Target: DUF3786 domain-containing protein from unclassified Chloroflexota

Target sequence: MGKGLKHQKLLSLKEIEGPVATHDGFLKHELARRKEALELVDDAARLAEYIGGRLEPIGRGESWSIAKEVFPGIEILFVFQHGDDEFPANLRVLFFGDRIENTRGEDLADLAVACVNHMLRYVRETVQEPPQICLIV

Starting binder sequence: LRLSFLRSFRKYLRIFRRLVADFRKEEEEEDDDDDDDEEEEEEKEEYLAKIRARFEALVLIDKEGDERRRRRRRRRRRRRR

Predicted structure:
Amino acid sequence: MGKGLKHQKLLSLKEIEGPVATHDGFLKHELARRKEALELVDDAARLAEYIGGRLEPIGRGESWSIAKEVFPGIEILFVFQHGDDEFPANLRVLFFGDRIENTRGEDLADLAVACVNHMLRYVRETVQEPPQICLIV
Amino acid sequence: LRLSFLRSFRKYLRIFRRLVADFRKEEEEEDDDDDDDEEEEEEKEEYLAKIRARFEALVLIDKEGDERRRRRRRRRRRRRR
């Protein structure tokens, strides 16, 4: 059981915005464009430190999971799974904190993408030949 | 490059302004009754200061990332010369 997530309700953007949600598709699209570059992360603990977050294992077979409090009461959990022969890499984003249900989905989506862009800058700085997506963020 | 920064800055500024506005609205709706003691006022000020600090950190992160990218490219070119 993760220490920082004990008794925390983790919400997807769809759960926050409801069935008429208009920003979940944008978020999923932007994550999909970026997730393969995260295969090149050499050390998840260093990545977490680099972006100002923390490792937060959730015990679901994930390769790594990083939480960051981007504003007081607004925390984002990034759950990454390496790809294999059957499935591509996967990056999920979940939200938690006292302000989550009072924060607009548009803003949550933009903050999540900003954090992933920051992660791609770590890849850019640590990999000799970074993927193109890392060069434009 | 400059366009990319302006887009990020606008997003962060929008979010910052919304967080401040939402906090002030909640304060107006809840606070009238009981307690304008010094401790509660200090807690409100600390919350707003934290919001501002996080906004400033987001802006700074974009600026520092761009500078590190430029240094890495320059060093790679020197080694391959």
């Amino acid at each position: 059981m993760g220490k920082g997530l004990k008794h925390q309700k983790l919400l997807s953007l769809k759960e926050i915005e409801g069935p008429v949600a208009t920003h979940d598709g944008f978020l999923k699209h932007e994550l999909a464009r970026r997730k393969e570059a995260l295969e090149l992360v050499d050390d998840a603990a260093r990545l977490a430190e680099y972006i100002g977050g923390r490792l937060e294992p959730i015990g679901r077979g994930e390769s790594w999971s990083i939480a960051k409090e981007v504003f007081p009461g607004i925390e984002i959990l990034f759950v990454f799974q390496h790809g294999d022969d059957e499935f591509p890499a996967n990056l999920r984003v979940l939200f938690f904190g006292d302000r989550i249900e009072n924060t607009r989905g548009e803003d949550l989506a933009d903050l999540a993408v900003a954090c992933v862009n920051h992660m791609l800058r770590y890849v850019r700085e640590t990999v000799q030949e970074p993927p193109q997506i890392c060069l434009i963020v | 490059l400059r366009l990319s920064f302006l887009r990020s800055f606008r997003k962060y500024l929008r979010i910052f302004r919304r967080l401040v506005a939402d906090f002030r609205k909640e304060e107006e709706e809840e606070d009238d009754d009981d307690d304008d003691d010094e401790e509660e006022e200090e807690e409100k000020e600390e919350y707003l200061a934290k919001i501002r600090a996080r906004f400033e950190a987001l802006v700074l992160i974009d600026k520092e990332g761009d500078e590190r990218r430029r240094r890495r490219r320059r060093r790679r070119r020197r080694r391959r010369r």

All structures and binding changes described here were computed, and none was measured in the lab.

## Variant 1

Tyr12Glu and Asp22Leu were strongly disfavored by the calculation relative to the starting binder, the first baseline. On binder helix 1, Tyr12 had rested against target Ala114, and Asp22 had formed a salt bridge with target Arg104. The variant could not be placed reliably. Adding charge at a nonpolar contact and removing a charge pair were both possible causes.

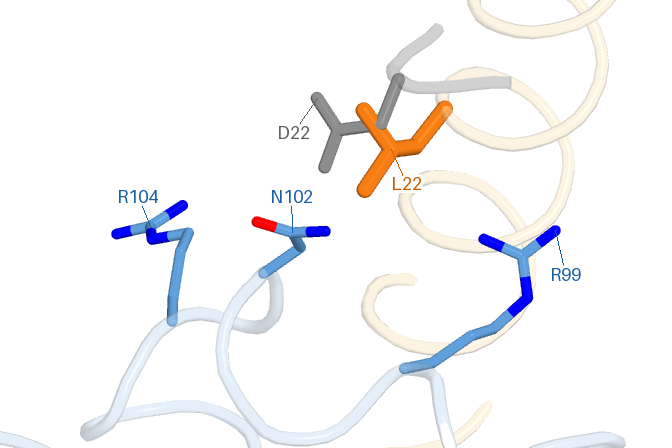
Asp22Leu near target Arg99, Asn102 and Arg104, with the old side chain gray, the new one orange and target residues blue. Dashes in these pictures mark polar contacts in a single prediction; the text counts only contacts that most of the models share.

## Variant 2

Tyr47Trp and Arg73Tyr, on helix 2, gave a large predicted loss. Trp47 lay against target Pro72 and Arg99 but lacked the tyrosine's hydrogen bond to Arg99. Position 73 lost only a marginal contact with target Leu135. The bulkier ring at 47 may have fitted poorly, though the contacts did not explain so large a drop.

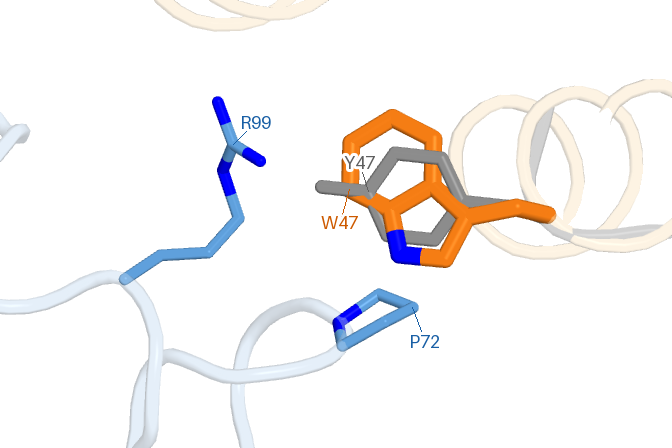
Tyr47Trp beside target Pro72 and Arg99.

## Variant 3

With Arg18Leu and Phe23Gln, computed binding went down sharply, and no dependable complex emerged. Binder Arg18 had bridged target Glu106 and Asp107, whereas Phe23 had only grazed target Arg99. Leucine cannot pair with acids, making it the likelier cause.

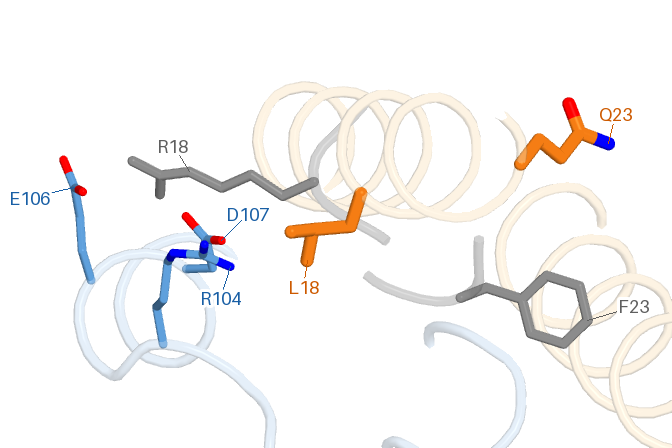
Arg18Leu and Phe23Gln overlaid on the baseline pose, with target Arg104, Glu106 and Asp107.

## Variant 4

Lys11Arg, Asp62Tyr, Arg72Ile and Arg76Ala were predicted to diminish binding greatly, leaving the binder's position uncertain. Arginine preserved the charge that had faced target Asp110, and positions 72 and 76 had made little or no contact. Suspicion fell on Tyr62, which could not reproduce the aspartate's salt bridge to target Arg121.

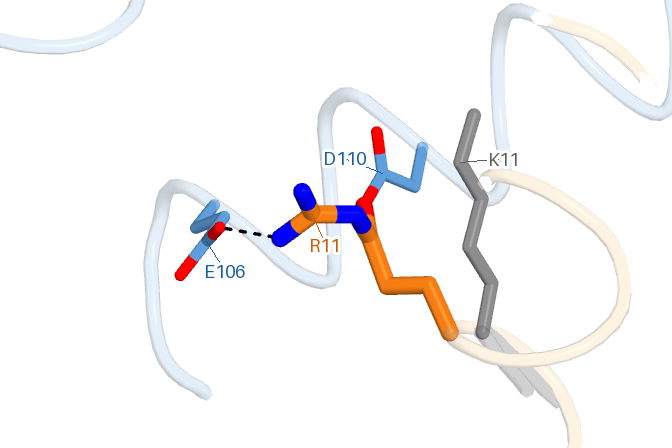
Lys11Arg near target Glu106 and Asp110.

## Variant 5

The variant with Lys11Glu and Ile61Val was predicted to bind far more weakly. The binder shifted, and Glu11 paired with target Arg121, whereas Lys11 had paired with target Asp110. Binder Arg14 lost its bridges to target Glu106 and Asp107, and position 61 left target His118. Repulsion between Glu11 and Asp110 plausibly drove the move.

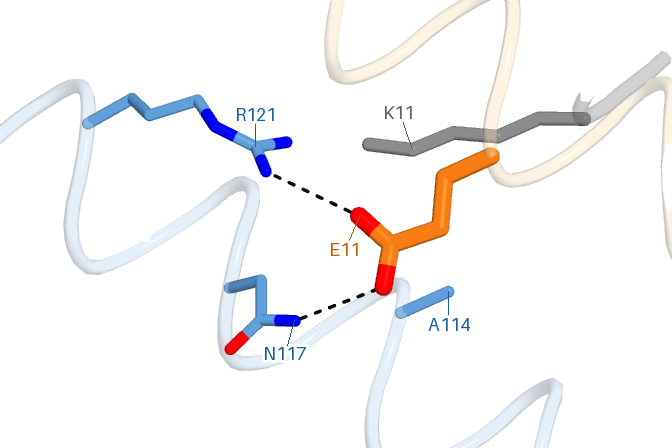
Lys11Glu with target Ala114, Asn117 and Arg121, the old binder overlaid on the new pose.

## Variant 6

Lys11Arg, Lys50Arg, Arg54Ala and Leu58His gave a predicted gain and together became the baseline. Arg11 kept the bridge to target Asp110, and Arg50 stayed against target Pro72. Ala54 gave up the bonds to target Glu69 but still touched target Phe71. His58 also kept contact with Phe71 and added a hydrogen bond to the backbone of target Val70. A smaller residue at 54 may have made room for histidine one turn away, although no replacement was tested alone.

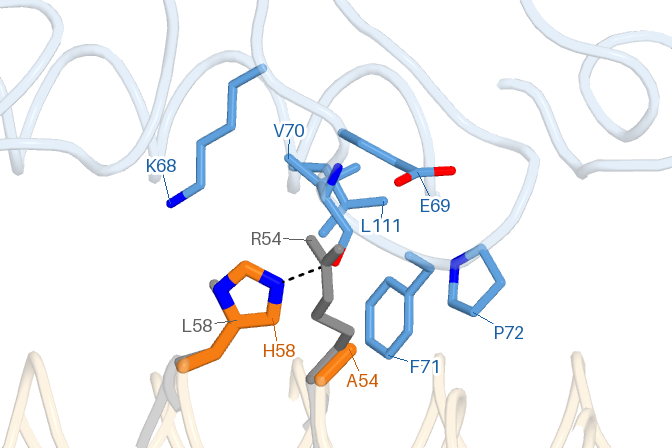
Arg54Ala and Leu58His beside target Glu69, Val70, Phe71 and Pro72.

## Variant 7

Computed binding went far down with Arg14Lys, Asp22Phe, Arg50His and Ile51Ala. No reliable arrangement was found to explain it. Alanine could have left a gap where Ile51 had covered target Phe71 and Pro72, but the other three replacements also altered interface residues.

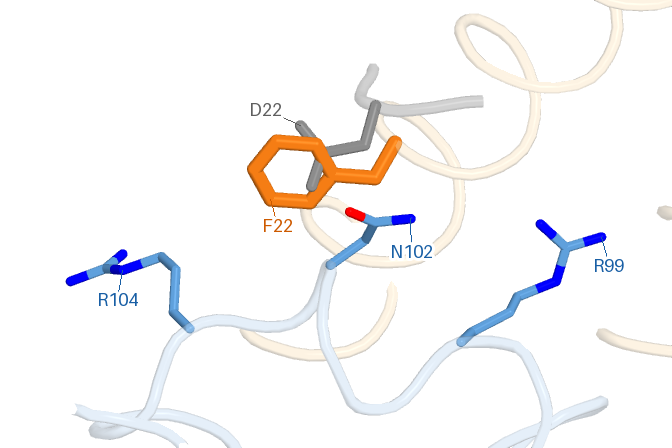
Asp22Phe near target Arg99, Asn102 and Arg104.

## Variant 8

Arg14His and Leu19Gln brought a large predicted loss, with no trustworthy pose. Arg14 had paired with target Glu106, Asp107 and Asp110, while Leu19 had nestled against target Phe71 and Ile74. A polar amide probably suited that hydrophobic patch poorly, though the two effects were not separated.

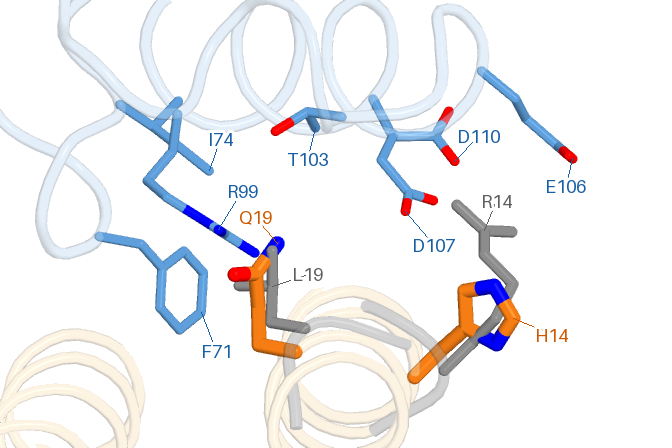
Leu19Gln and Arg14His with target Phe71, Ile74, Glu106, Asp107 and Asp110.

## Variant 9

Leu19Met, Tyr47Trp, His58Tyr and Ile61Tyr were heavily disfavored by the calculation, which did not settle on a complex. The first three positions had surrounded target Phe71 and Pro72, and Ile61 had met target His118. Longer or bulkier side chains may have crowded these surfaces.

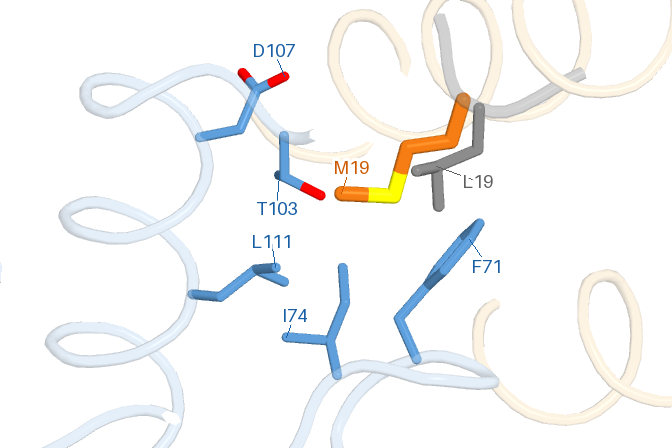
Leu19Met near target Phe71, Ile74 and Leu111.

## Variant 10

With Arg14Leu, Phe23Leu, Glu26Leu and Phe55Tyr, the binder was predicted to bind much more weakly, and its placement was unreliable. Leucines could not maintain the bridges from Arg14 to the target's acids or from Glu26 to target Arg99. Losing both at once may have been costly.

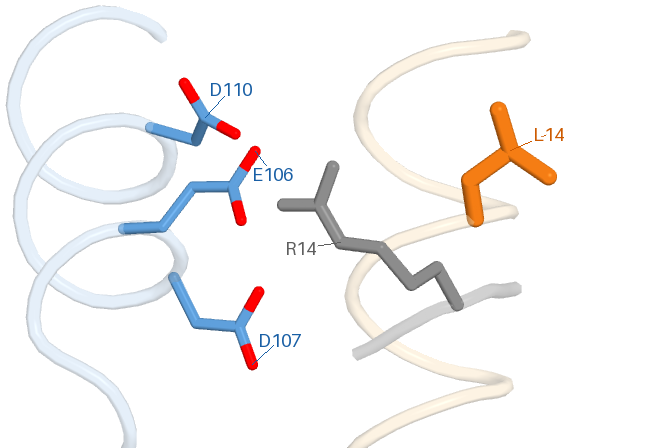
Arg14Leu facing target Glu106, Asp107 and Asp110.

## Variant 11

Arg14Lys, Glu26Ala, Tyr47Arg and Phe55His were predicted to diminish binding severely, and yielded no credible pose. Target Arg99 stood to lose its partner, binder Glu26, and to gain a like-charged neighbor at 47. That, or a more polar ring at 55 against target Phe71, could have accounted for the result.

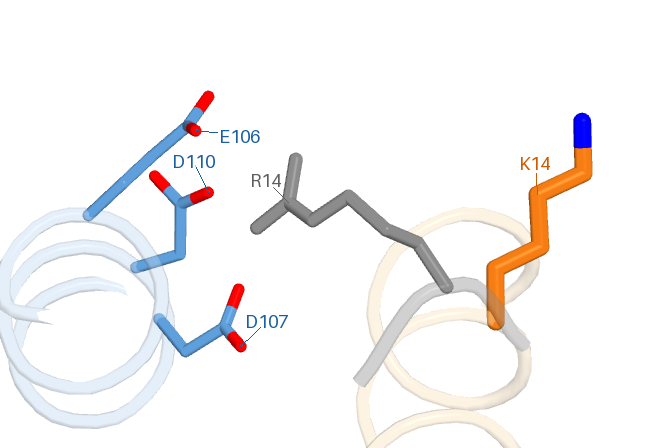
Arg14Lys facing target Glu106, Asp107 and Asp110.

## Variant 12

Tyr47Phe, Arg50Gln, Ile51Thr and His58Ser gave a predicted loss. Phe47 still met target Pro72, but Gln50 only brushed it and Thr51 no longer reached it. Ser58 lost the histidine's contacts with target Val70 and Phe71. The smaller polar side chains seemed to cover this stretch less well.

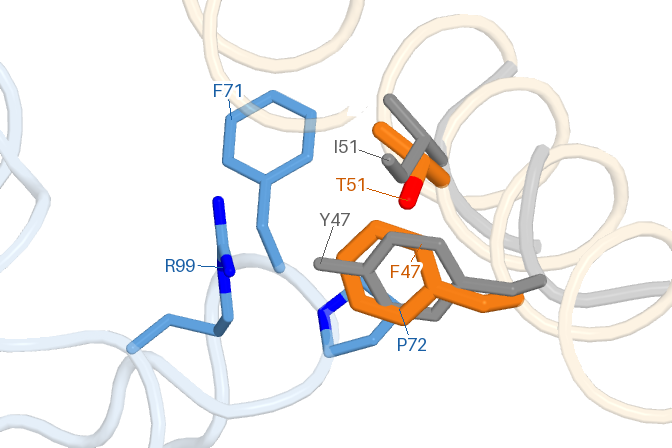
Tyr47Phe and Ile51Thr with target Phe71, Pro72 and Arg99.

## Variant 13

Arg11Lys, Tyr47Phe, Phe55Tyr and Asp62Glu left computed binding essentially unchanged and were not kept. Lys11 and Glu62 preserved the bridges to target Asp110 and Arg121, and Tyr55 stayed against target Phe71. Phe47 touched target Pro72 and Arg99 without a hydrogen bond, suggesting that the bond was dispensable here.

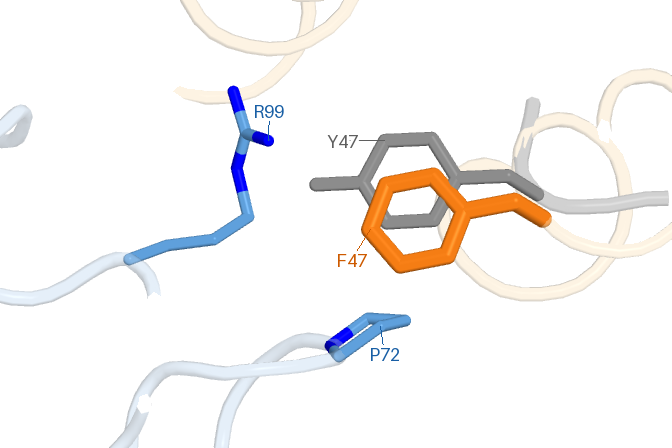
Tyr47Phe beside target Pro72 and Arg99.

## Variant 14

The calculation strongly disfavored Arg17Glu, Asp22Ser, Arg50Lys and His58Leu. Ser22 lost the bridge to target Arg104, Lys50 scarcely reached target Pro72, and Leu58 lacked the hydrogen bond to target Val70. These losses may have added up. Position 17 had no lasting contact before or after.

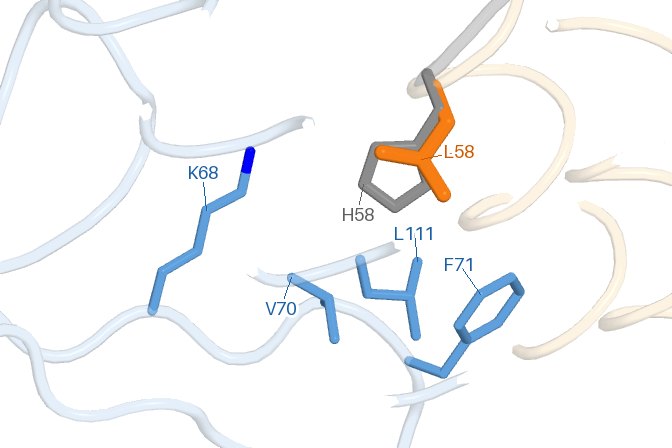
His58Leu with target Lys68, Val70, Phe71 and Leu111.

## Variant 15

Ile51Met and Phe55Tyr produced a large predicted loss and an unresolved complex. Both original residues had leaned on target Phe71. Since Tyr55 had been tolerated in variant 13, the likelier problem was exchanging branched isoleucine for longer, more flexible methionine.

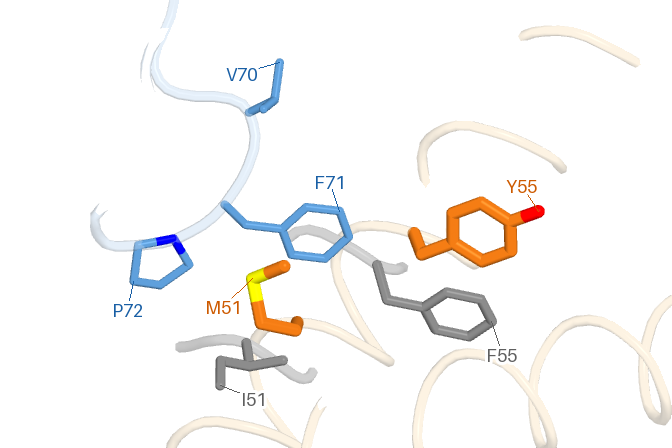
Ile51Met and Phe55Tyr overlaid on the baseline pose, with target Val70, Phe71 and Pro72.

## Variant 16

Asp62Glu and Gly65Ala were predicted to boost binding, and both entered the baseline. Glu62 retained the bridge to target Arg121, and Ala65 added a contact with that arginine which glycine had lacked. Alanine also tends to stabilize helices, so it may have helped in two ways, though its share was not isolated.

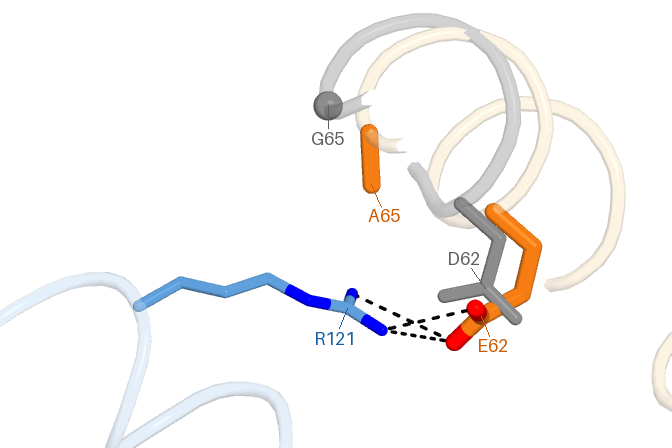
Asp62Glu and Gly65Ala beside target Arg121.

## Variant 17

Phe9Val and Tyr47Met made no appreciable difference to predicted binding, so the baseline stood. Position 9 stayed off the interface. Met47 kept the contact with target Pro72 but not the hydrogen bond to target Arg99, again suggesting that nonpolar contact sufficed there.

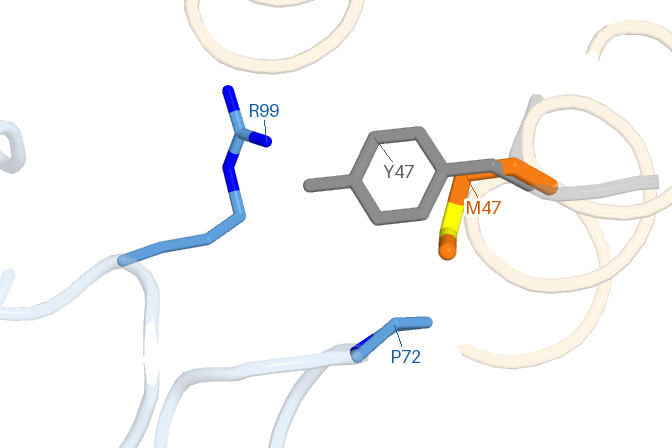
Tyr47Met beside target Pro72 and Arg99.

## Variant 18

With Arg11Lys, Arg14Trp, Asp22Gln and Arg68Lys, computed binding stayed about level, and the baseline was retained. Lys11 and Lys68 maintained the bridges to target Asp110 and Glu125. Positions 14 and 22 lost theirs, so those pairs appeared inessential here, although new contacts, such as binder Arg72 with the backbone of target Val137, may have compensated.

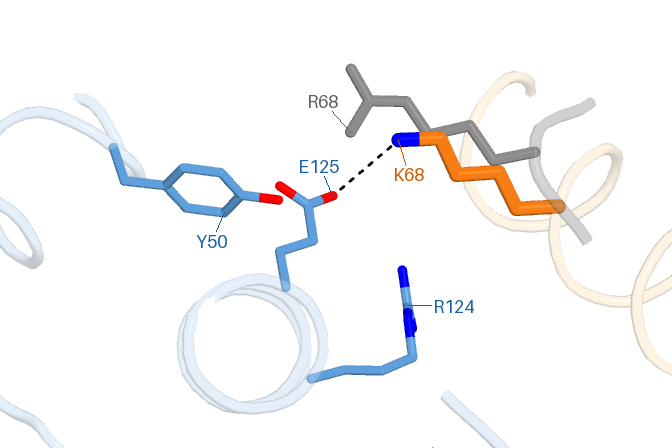
Arg68Lys near target Tyr50, Arg124 and Glu125.

## Variant 19

Ile61Val and Arg68Val were roughly neutral in the calculation and were not adopted. Val61 still reached target His118, which supported Lys11Glu as the main problem in variant 5. Val68 gave up the bridge to target Glu125 at no evident cost.

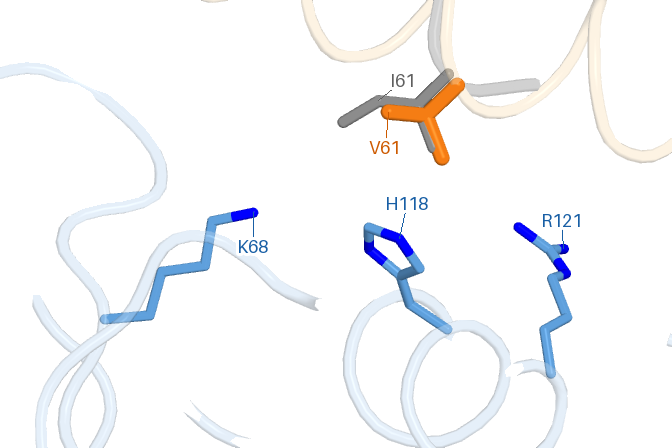
Ile61Val with target Lys68, His118 and Arg121.

## Final design

Variant 16 was the best overall and was predicted to bind more tightly than the start. It carried Lys11Arg, Lys50Arg, Arg54Ala, Leu58His, Asp62Glu and Gly65Ala.

Final binder sequence: LRLSFLRSFRRYLRIFRRLVADFRKEEEEEDDDDDDDEEEEEEKEEYLARIRAAFEAHVLIEKEADERRRRRRRRRRRRRR

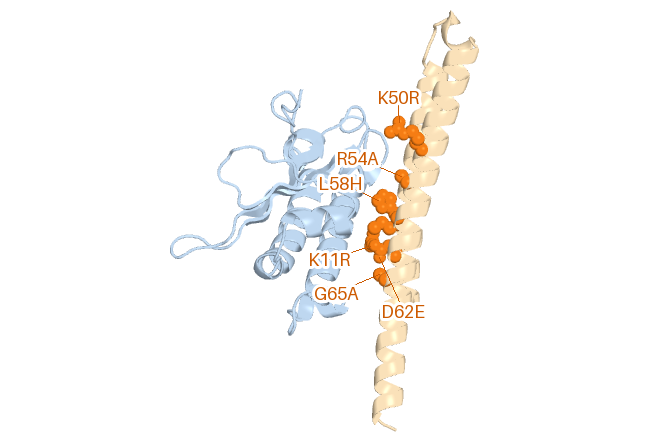
The final complex, with the target pale blue, the binder pale orange and side chains that differ from the start as orange spheres.

## What the predictions favored

Because replacements always came in groups, these preferences were inferred. The predictions favored a close-fitting, largely hydrophobic surface around target Phe71 and Pro72, built from binder Ile15, Leu19, Ile51, Ala54 and Phe55, with His58 bonding to the backbone of target Val70. Position 47 accepted tyrosine, phenylalanine or methionine.

Around that core, they favored complementary charges: arginine or lysine at 11 for target Asp110, Arg18 for target Glu106 and Asp107, Glu26 for target Arg99, and an acid at 62, alongside Ala65, for target Arg121. The salt bridges from binder positions 14, 22 and 68 were expendable in at least one combination.

The replacements to avoid, judging by the disfavored variants, were an acid at 11, loss of charge at 18, 26 or 62, tryptophan or arginine at 47, and departures from Leu19, Ile51 or His58, even to methionine at the two hydrophobic positions.